# Reading a Nanobody's Interface with Thioredoxin

An exposed tryptophan sits beside the active-site cysteines of thioredoxin, a small redox protein and the target of our nanobody. Every structure and outcome here comes from a prediction model, and real binding may differ.

Target: MASNVTDKSFEEEVLKSDLPVLVDFWAEWCSPCRMLTPIIEEISKDLESKVKVLKMNIDENPEIPSKYGIRSIPTVMLFKNGEQKDTKVGLHQKNSLIEWINNNI

Starting binder: EVQLVESGGRLVRTGGSLRLSCAASGFTFSDYEMGWFRQAPGKEREVVAAIDTDGSDPWHADFVKGRFTISRDNAKNTVYLQMNSLKPEDTAVYYCAARRFSGLYSLSPRDRYWGQGTQVTVSS

Here is the predicted structure of the unmutated complex.
Amino acid sequence: MASNVTDKSFEEEVLKSDLPVLVDFWAEWCSPCRMLTPIIEEISKDLESKVKVLKMNIDENPEIPSKYGIRSIPTVMLFKNGEQKDTKVGLHQKNSLIEWINNNI
Amino acid sequence: EVQLVESGGRLVRTGGSLRLSCAASGFTFSDYEMGWFRQAPGKEREVVAAIDTDGSDPWHADFVKGRFTISRDNAKNTVYLQMNSLKPEDTAVYYCAARRFSGLYSLSPRDRYWGQGTQVTVSS
């Protein structure tokens, strides 16, 4: 199950992580975000040893999304070694996301 | 022209019930997901409930704990919020919102429509 990350915890949980981190930026009023959630949970389980999966509610946490230029949701962003590596915007199928993650870690 | 018109807000006693309505026009209602938001004085607007285009996937915020129920009637172009067991902290202006269903939502304010709001006041 993917854990939540906040503006306050982002540095410790994402930037200082030993594993690559996938961050799912979402909001409550967002049908495609809700459609992506089960896909993100499956990825979290399938890639548990390879990538840390976190979710950030952009309505509750405005600072990090603004800093990284999030203009639309859902958006997933991959971090490695404290750096943003790549971004996927919109709803995507599980296999597409897994290929993308593997190509960037 | 897109219009969302909320109605039903009034003064009620703690423990009372209200039903809010939002009449929509100017767009194909069945293509839009709908939401209810509220804003108390000095606070930010917060989402209360949301419902998909056909009404099969309603969602409610934890702070309304089964007290509120969102529904929609696509034949009447109307979304509703049934509010039961009202508390003084539910006092706010309640807003109806509409957004066209899509695989991606822009965070731009122009991506969604808002009503003018209806005042709900819950007395102790």

Numbering is sequential along each chain, with no antibody scheme. That tryptophan, target Trp29, meets the binder's framework and all three CDR loops. CDR3 also follows the target loops around Ile73 and Leu91. Each candidate is made from, and compared with, the incumbent: the best design so far. Mutations always belong to the binder.

## Asp57 to Asn, Ser102 to Tyr, Arg112 to Tyr

Problem: Do these mutations weaken predicted binding?

Solution: Yes, greatly, and no reliable pose emerges. In the incumbent, CDR2's Asp57 forms a salt bridge with target Arg34, while in CDR3, Ser102 grazes target Pro32 and Arg112 rests on Trp29. Neutral Asn cannot keep that bridge, though any of the mutations could be responsible.

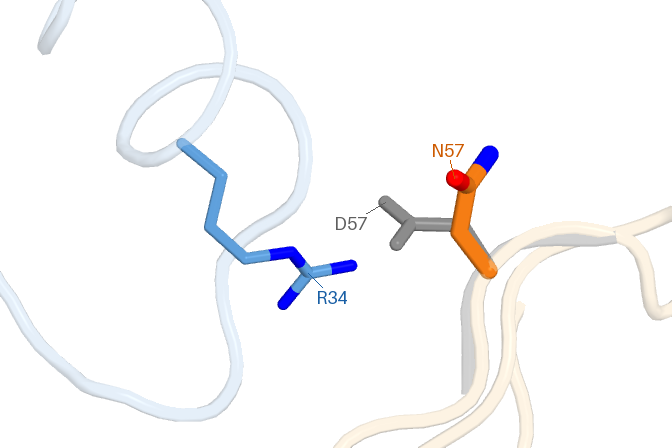
Asp57 to Asn, overlaid on the earlier pose, with the old side chain gray, the new one orange and target Arg34 blue. These views use one predicted model apiece and draw its polar contacts as dashes; some don't hold up in repeat predictions, and the text doesn't count them.

## Gly35 to Ile, Asp57 to Leu, Ala97 to Gly

Problem: With these mutations, would the modelled complex be more or less stable?

Solution: Far less stable, with no dependable placement. Leu removes the charge facing target Arg34. Near target Trp29, Ile adds bulk to CDR1 and Gly removes a contacting methyl from CDR3, perhaps spoiling the ring's fit.

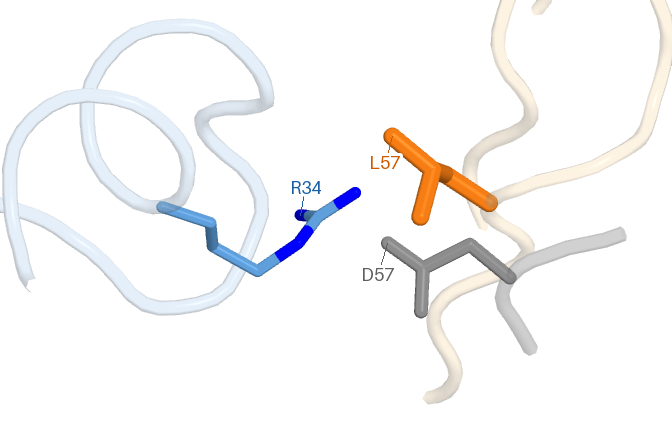
Asp57 to Leu beside target Arg34.

## Leu104 to Gly, Tyr105 to Trp

Problem: How does this CDR3 candidate compare with the incumbent in predicted affinity?

Solution: It falls far short, and its pose is uncertain. Leu104 covers target Ser72, Ile73, Val89 and Gly90, while Tyr105 lies against Cys30 and Pro32. Removing one side chain and enlarging its neighbour may unsettle the loop.

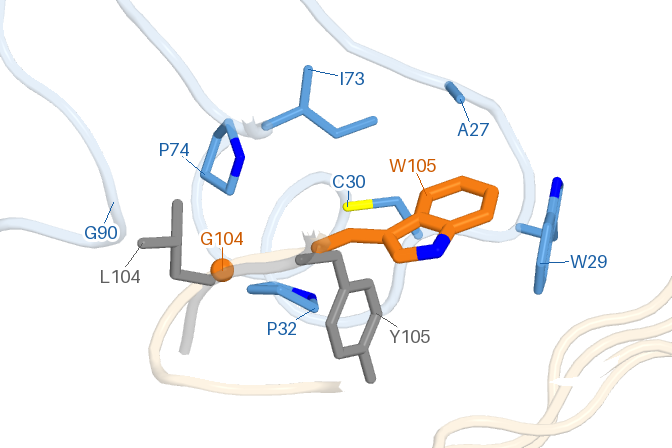
Leu104 to Gly and Tyr105 to Trp near target Cys30, Pro32, Ile73 and Gly90.

## Gly103 to Asp, Tyr105 to Phe, Leu107 to Asn

Problem: Should we expect these CDR3 mutations to leave binding intact?

Solution: We should expect a large change for the worse, with no trustworthy pose. Asp adds charge near target Leu91, and Phe drops a hydroxyl. Polar Asn replaces a leucine nestled against target Ile58, Ile70 and Ile73, a plausible but untested explanation.

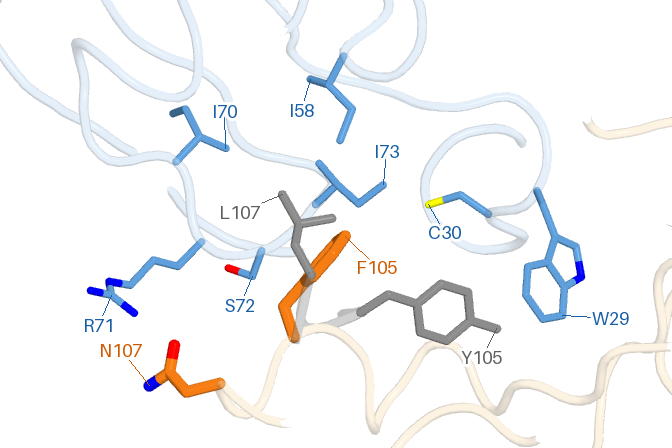
Tyr105 to Phe and Leu107 to Asn, overlaid on the earlier pose near target Cys30, Ile58, Ile70 and Ile73.

## Gly103 to Asp, Leu104 to Glu

Problem: Is computed binding increased, decreased or unchanged by this CDR3 pair?

Solution: Greatly increased, making this the incumbent. Asp103 keeps the backbone hydrogen bond to target Leu91 and now leans against it. Glu104 gives up target Ile73 and Gly90 but hydrogen-bonds to Ser72, whose hydroxyl suits a carboxylate. Neither mutation can be credited alone.

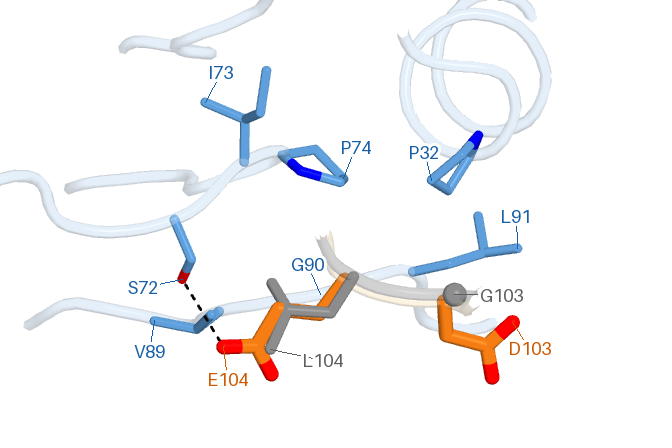
Gly103 to Asp and Leu104 to Glu near target Ser72, Val89 and Leu91.

## Ser102 to Gly

Problem: Is this CDR3 candidate predicted to bind worse?

Solution: Yes, worse. Either residue only brushes target Pro32, but binder Phe101 loses contact with Pro32, and binder Glu104 with target Ser72. Glycine's flexibility may loosen its neighbours in this setting.

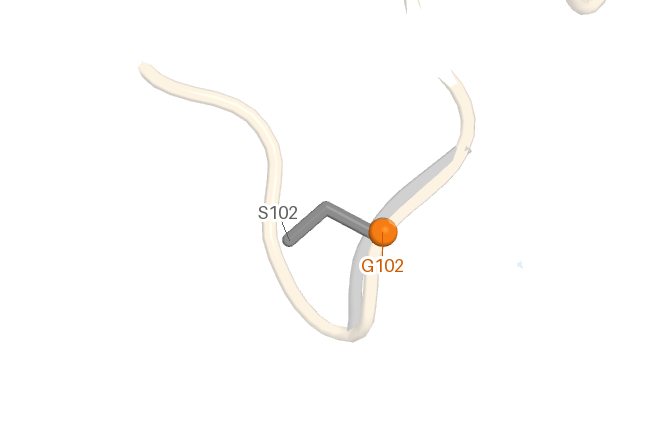
Ser102 to Gly, with no target residue close enough to draw.

## Ala98 to Val, Tyr105 to Leu, Leu107 to Ser

Problem: Do these CDR3 mutations make a weaker binder in the model?

Solution: Yes, much weaker, and it cannot be placed confidently. Val enlarges a residue skimming target Trp29, Leu removes the ring against Cys30 and Pro32, and Ser offers the target's isoleucines little. Lost hydrophobic packing is a reasonable guess.

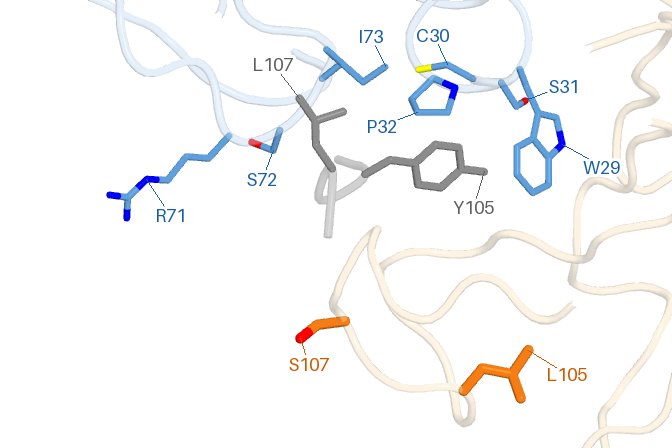
Tyr105 to Leu and Leu107 to Ser, overlaid on the earlier pose near target Cys30, Pro32 and Ile73.

## Asp52 to Asn, Thr53 to Ser, Ser102 to Gly

Problem: Would these mutations make the predicted complex more or less stable?

Solution: More stable, and all are carried forward. In CDR2, position 52 shifts its glancing contact from target Arg34 to Met35, and 53 has no steady partner. Binder Leu107 gains target Ser72 while other packing is lost. Since Gly102 alone hurts, the CDR2 pair probably helps, but the contacts do not explain how.

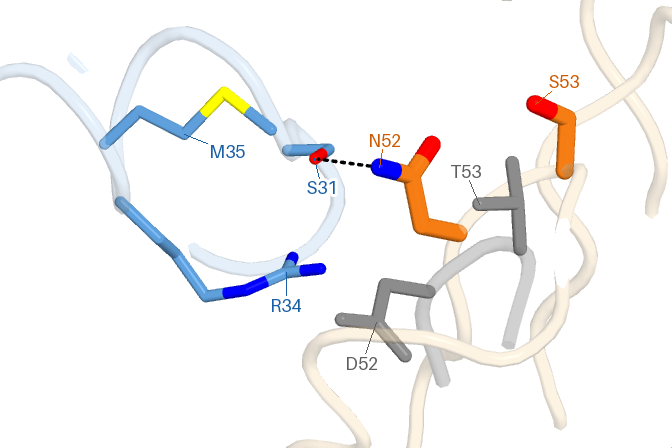
Asp52 to Asn and Thr53 to Ser near target Ser31, Arg34 and Met35.

## Ala97 to Pro

Problem: How does expected affinity compare with the incumbent's when proline opens CDR3?

Solution: It falls far short. Alanine sits against target Trp29, whereas proline makes no lasting contact. Its rigid ring and missing amide hydrogen may distort the loop's base.

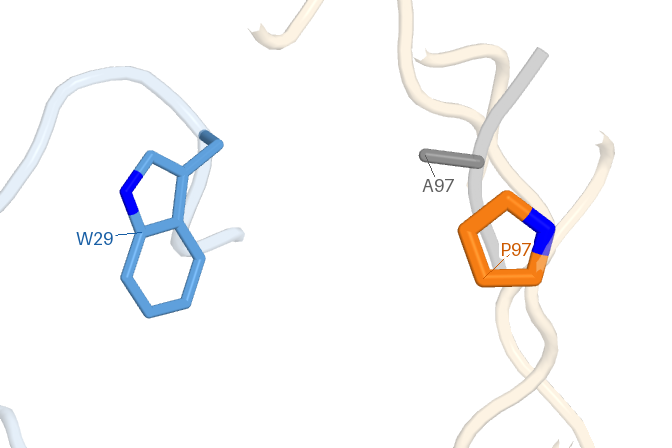
Ala97 to Pro beside target Trp29.

## Phe101 to Ser

Problem: Should we expect this CDR3 mutation to change binding?

Solution: Yes, for the better in the prediction, and it joins the incumbent. Phe touches target Ser31 and Met35, while Ser has no steady partner. However, binder Asp57 gains a backbone hydrogen bond to target Arg34, and Glu104 settles against target Ser72 again. Removing bulk may let other residues seat better.

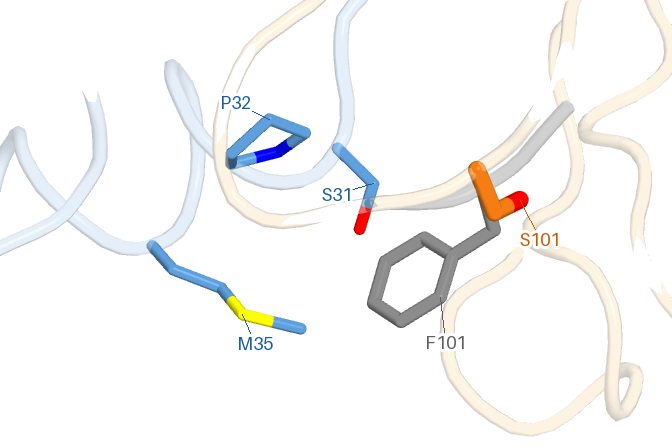
Phe101 to Ser near target Ser31, Pro32 and Met35.

## Arg99 to Ser

Problem: Does this CDR3 mutation leave predicted binding increased, decreased or unchanged?

Solution: Sharply decreased. Arginine lies along target Trp29 and hydrogen-bonds to its backbone, and serine seems too short for either job. Other binder residues meet the ring, but binder Glu33 loses target Trp29 and Ser31.

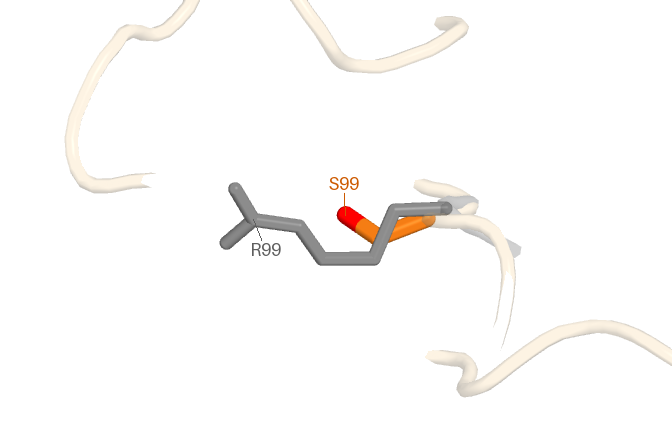
Arg99 to Ser, with the old binder overlaid on the new pose and no target residue near enough to draw.

## Tyr105 to Val, Ser106 to Leu

Problem: Is this CDR3 candidate expected to bind worse?

Solution: Yes, far worse. Val105 retains target Cys30, Pro32 and the backbone bond to Ile73, and position 106 stays marginal, so local contacts explain little. Elsewhere, hydrogen bonds to target Arg34 and Ser72 disappear, suggesting a shifted fit.

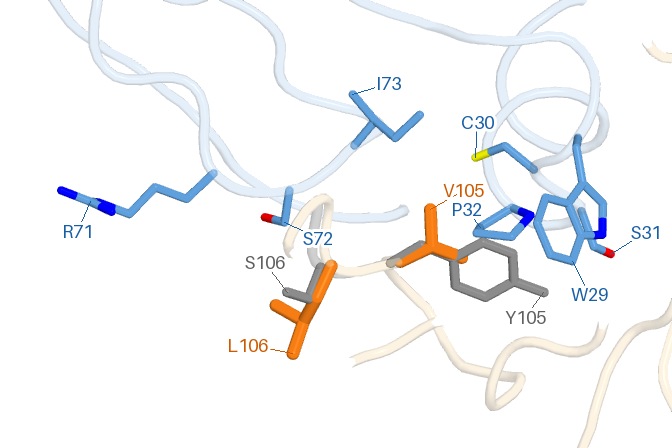
Tyr105 to Val and Ser106 to Leu near target Cys30, Pro32, Ser72 and Ile73.

## Met34 to Tyr, Asp103 to Ile

Problem: Does this pair weaken computed binding?

Solution: Yes, greatly. CDR1's position 34 still hardly reaches target Trp29, and Ile103 keeps its contacts with target Leu91. Yet binder Glu104 loses target Ser72, and framework Trp114 loses Trp29, so the harm may be indirect.

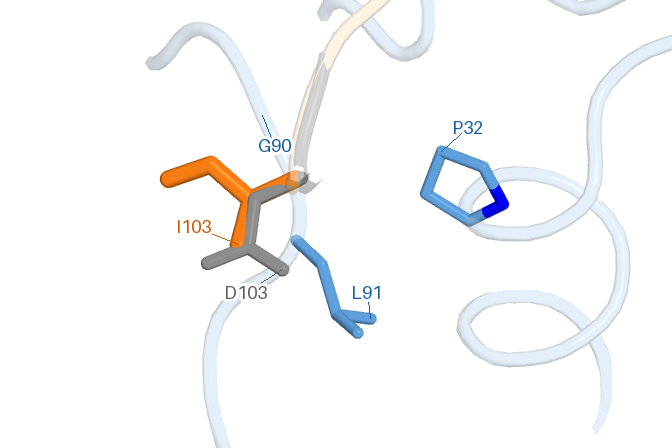
Asp103 to Ile near target Pro32, Gly90 and Leu91.

## Arg99 to Ala, Gly102 to Ala, Ser106 to Val

Problem: With these CDR3 mutations, would the modelled complex gain or lose stability?

Solution: It loses a great deal, leaving no convincing pose. Positions 102 and 106 are peripheral. Losing arginine's hold on target Trp29 is the likeliest cause, given the result with serine there.

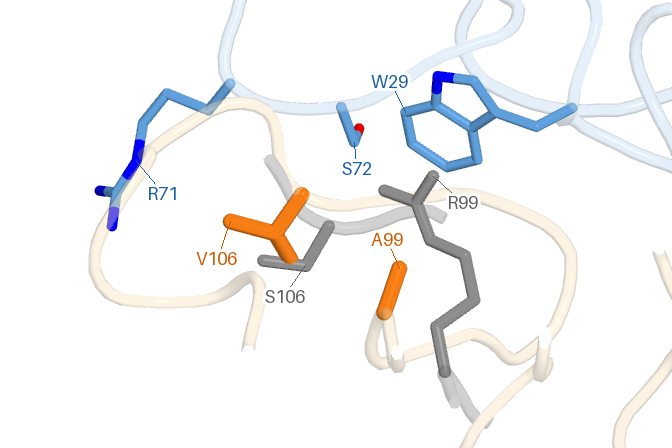
Arg99 to Ala and Ser106 to Val near target Trp29, Arg71 and Ser72.

## Glu33 to Asp

Problem: How does this CDR1 candidate compare with the incumbent in predicted affinity?

Solution: It falls far below. Glu33 contacts target Trp29, hydrogen-bonds to the Ser31 backbone and forms a salt bridge with Arg34. Asp merely grazes Ser31, and binder Asp62 comes near the like-charged target Glu28. The same charge, one methylene shorter, apparently lacks the reach.

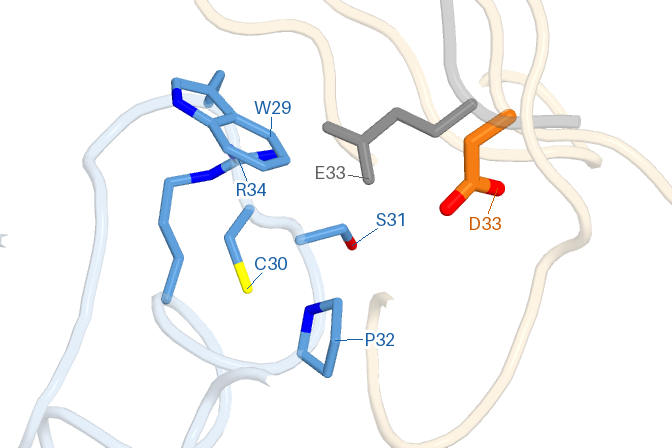
Glu33 to Asp near target Trp29, Ser31 and Arg34.

## Asp103 to Ile, Arg112 to Tyr

Problem: Should we expect these CDR3 mutations to leave binding intact?

Solution: No, predicted binding becomes much worse. Ile103 preserves the contacts with target Leu91, but Tyr112 only skims Trp29, where arginine rests. Binder Val47 and Trp59 meet the ring as Glu33 leaves it, suggesting a rearrangement that neither mutation can be blamed for alone.

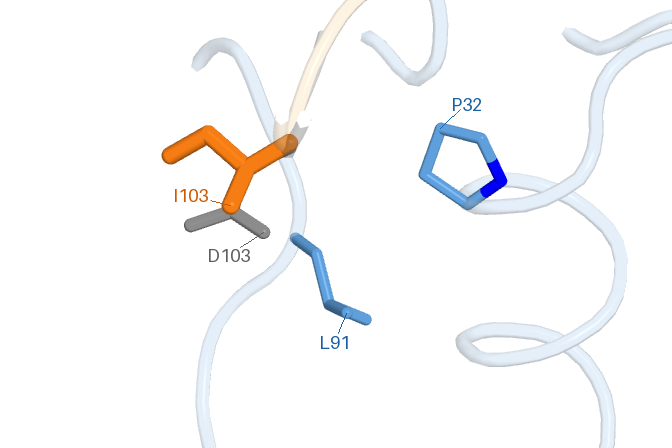
Asp103 to Ile near target Pro32 and Leu91.

## What thioredoxin asks of a binder

The best design comes from the Phe101 to Ser candidate and is predicted to bind far better than the start, with a confident interface. It carries Asn52, Ser53, Ser101, Gly102, Asp103 and Glu104.

Final binder: EVQLVESGGRLVRTGGSLRLSCAASGFTFSDYEMGWFRQAPGKEREVVAAINSDGSDPWHADFVKGRFTISRDNAKNTVYLQMNSLKPEDTAVYYCAARRSGDEYSLSPRDRYWGQGTQVTVSS

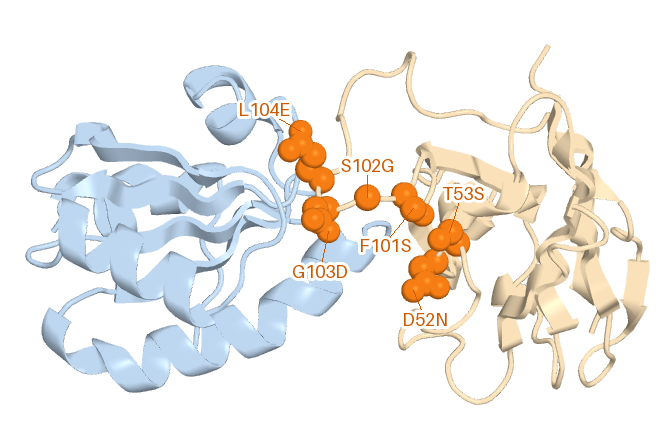
The final complex, with the target pale blue, the binder pale orange and side chains that differ from the start as orange spheres.

The predictions favor enclosing target Trp29 with small Ala50 and Ala97, aromatic Phe37 and Trp114, and long Arg99 and Arg112. They favor acids facing target Arg34: Asp57, and a full-length Glu33.

Along CDR3, they favor backbone hydrogen bonds from binder positions 103, 105 and 107 to target Leu91, Ile73 and Arg71, respectively. The preferred side chains are the Asp103 and Glu104 pair, Tyr105 against target Pro32, and hydrophobic Leu107 among the isoleucines, although these positions are only tested in combinations.

They argue against shortening binder residues 33 or 99, or placing proline at 97. At 101 they prefer small serine to phenylalanine, so a side chain that touches the target is not always worth keeping.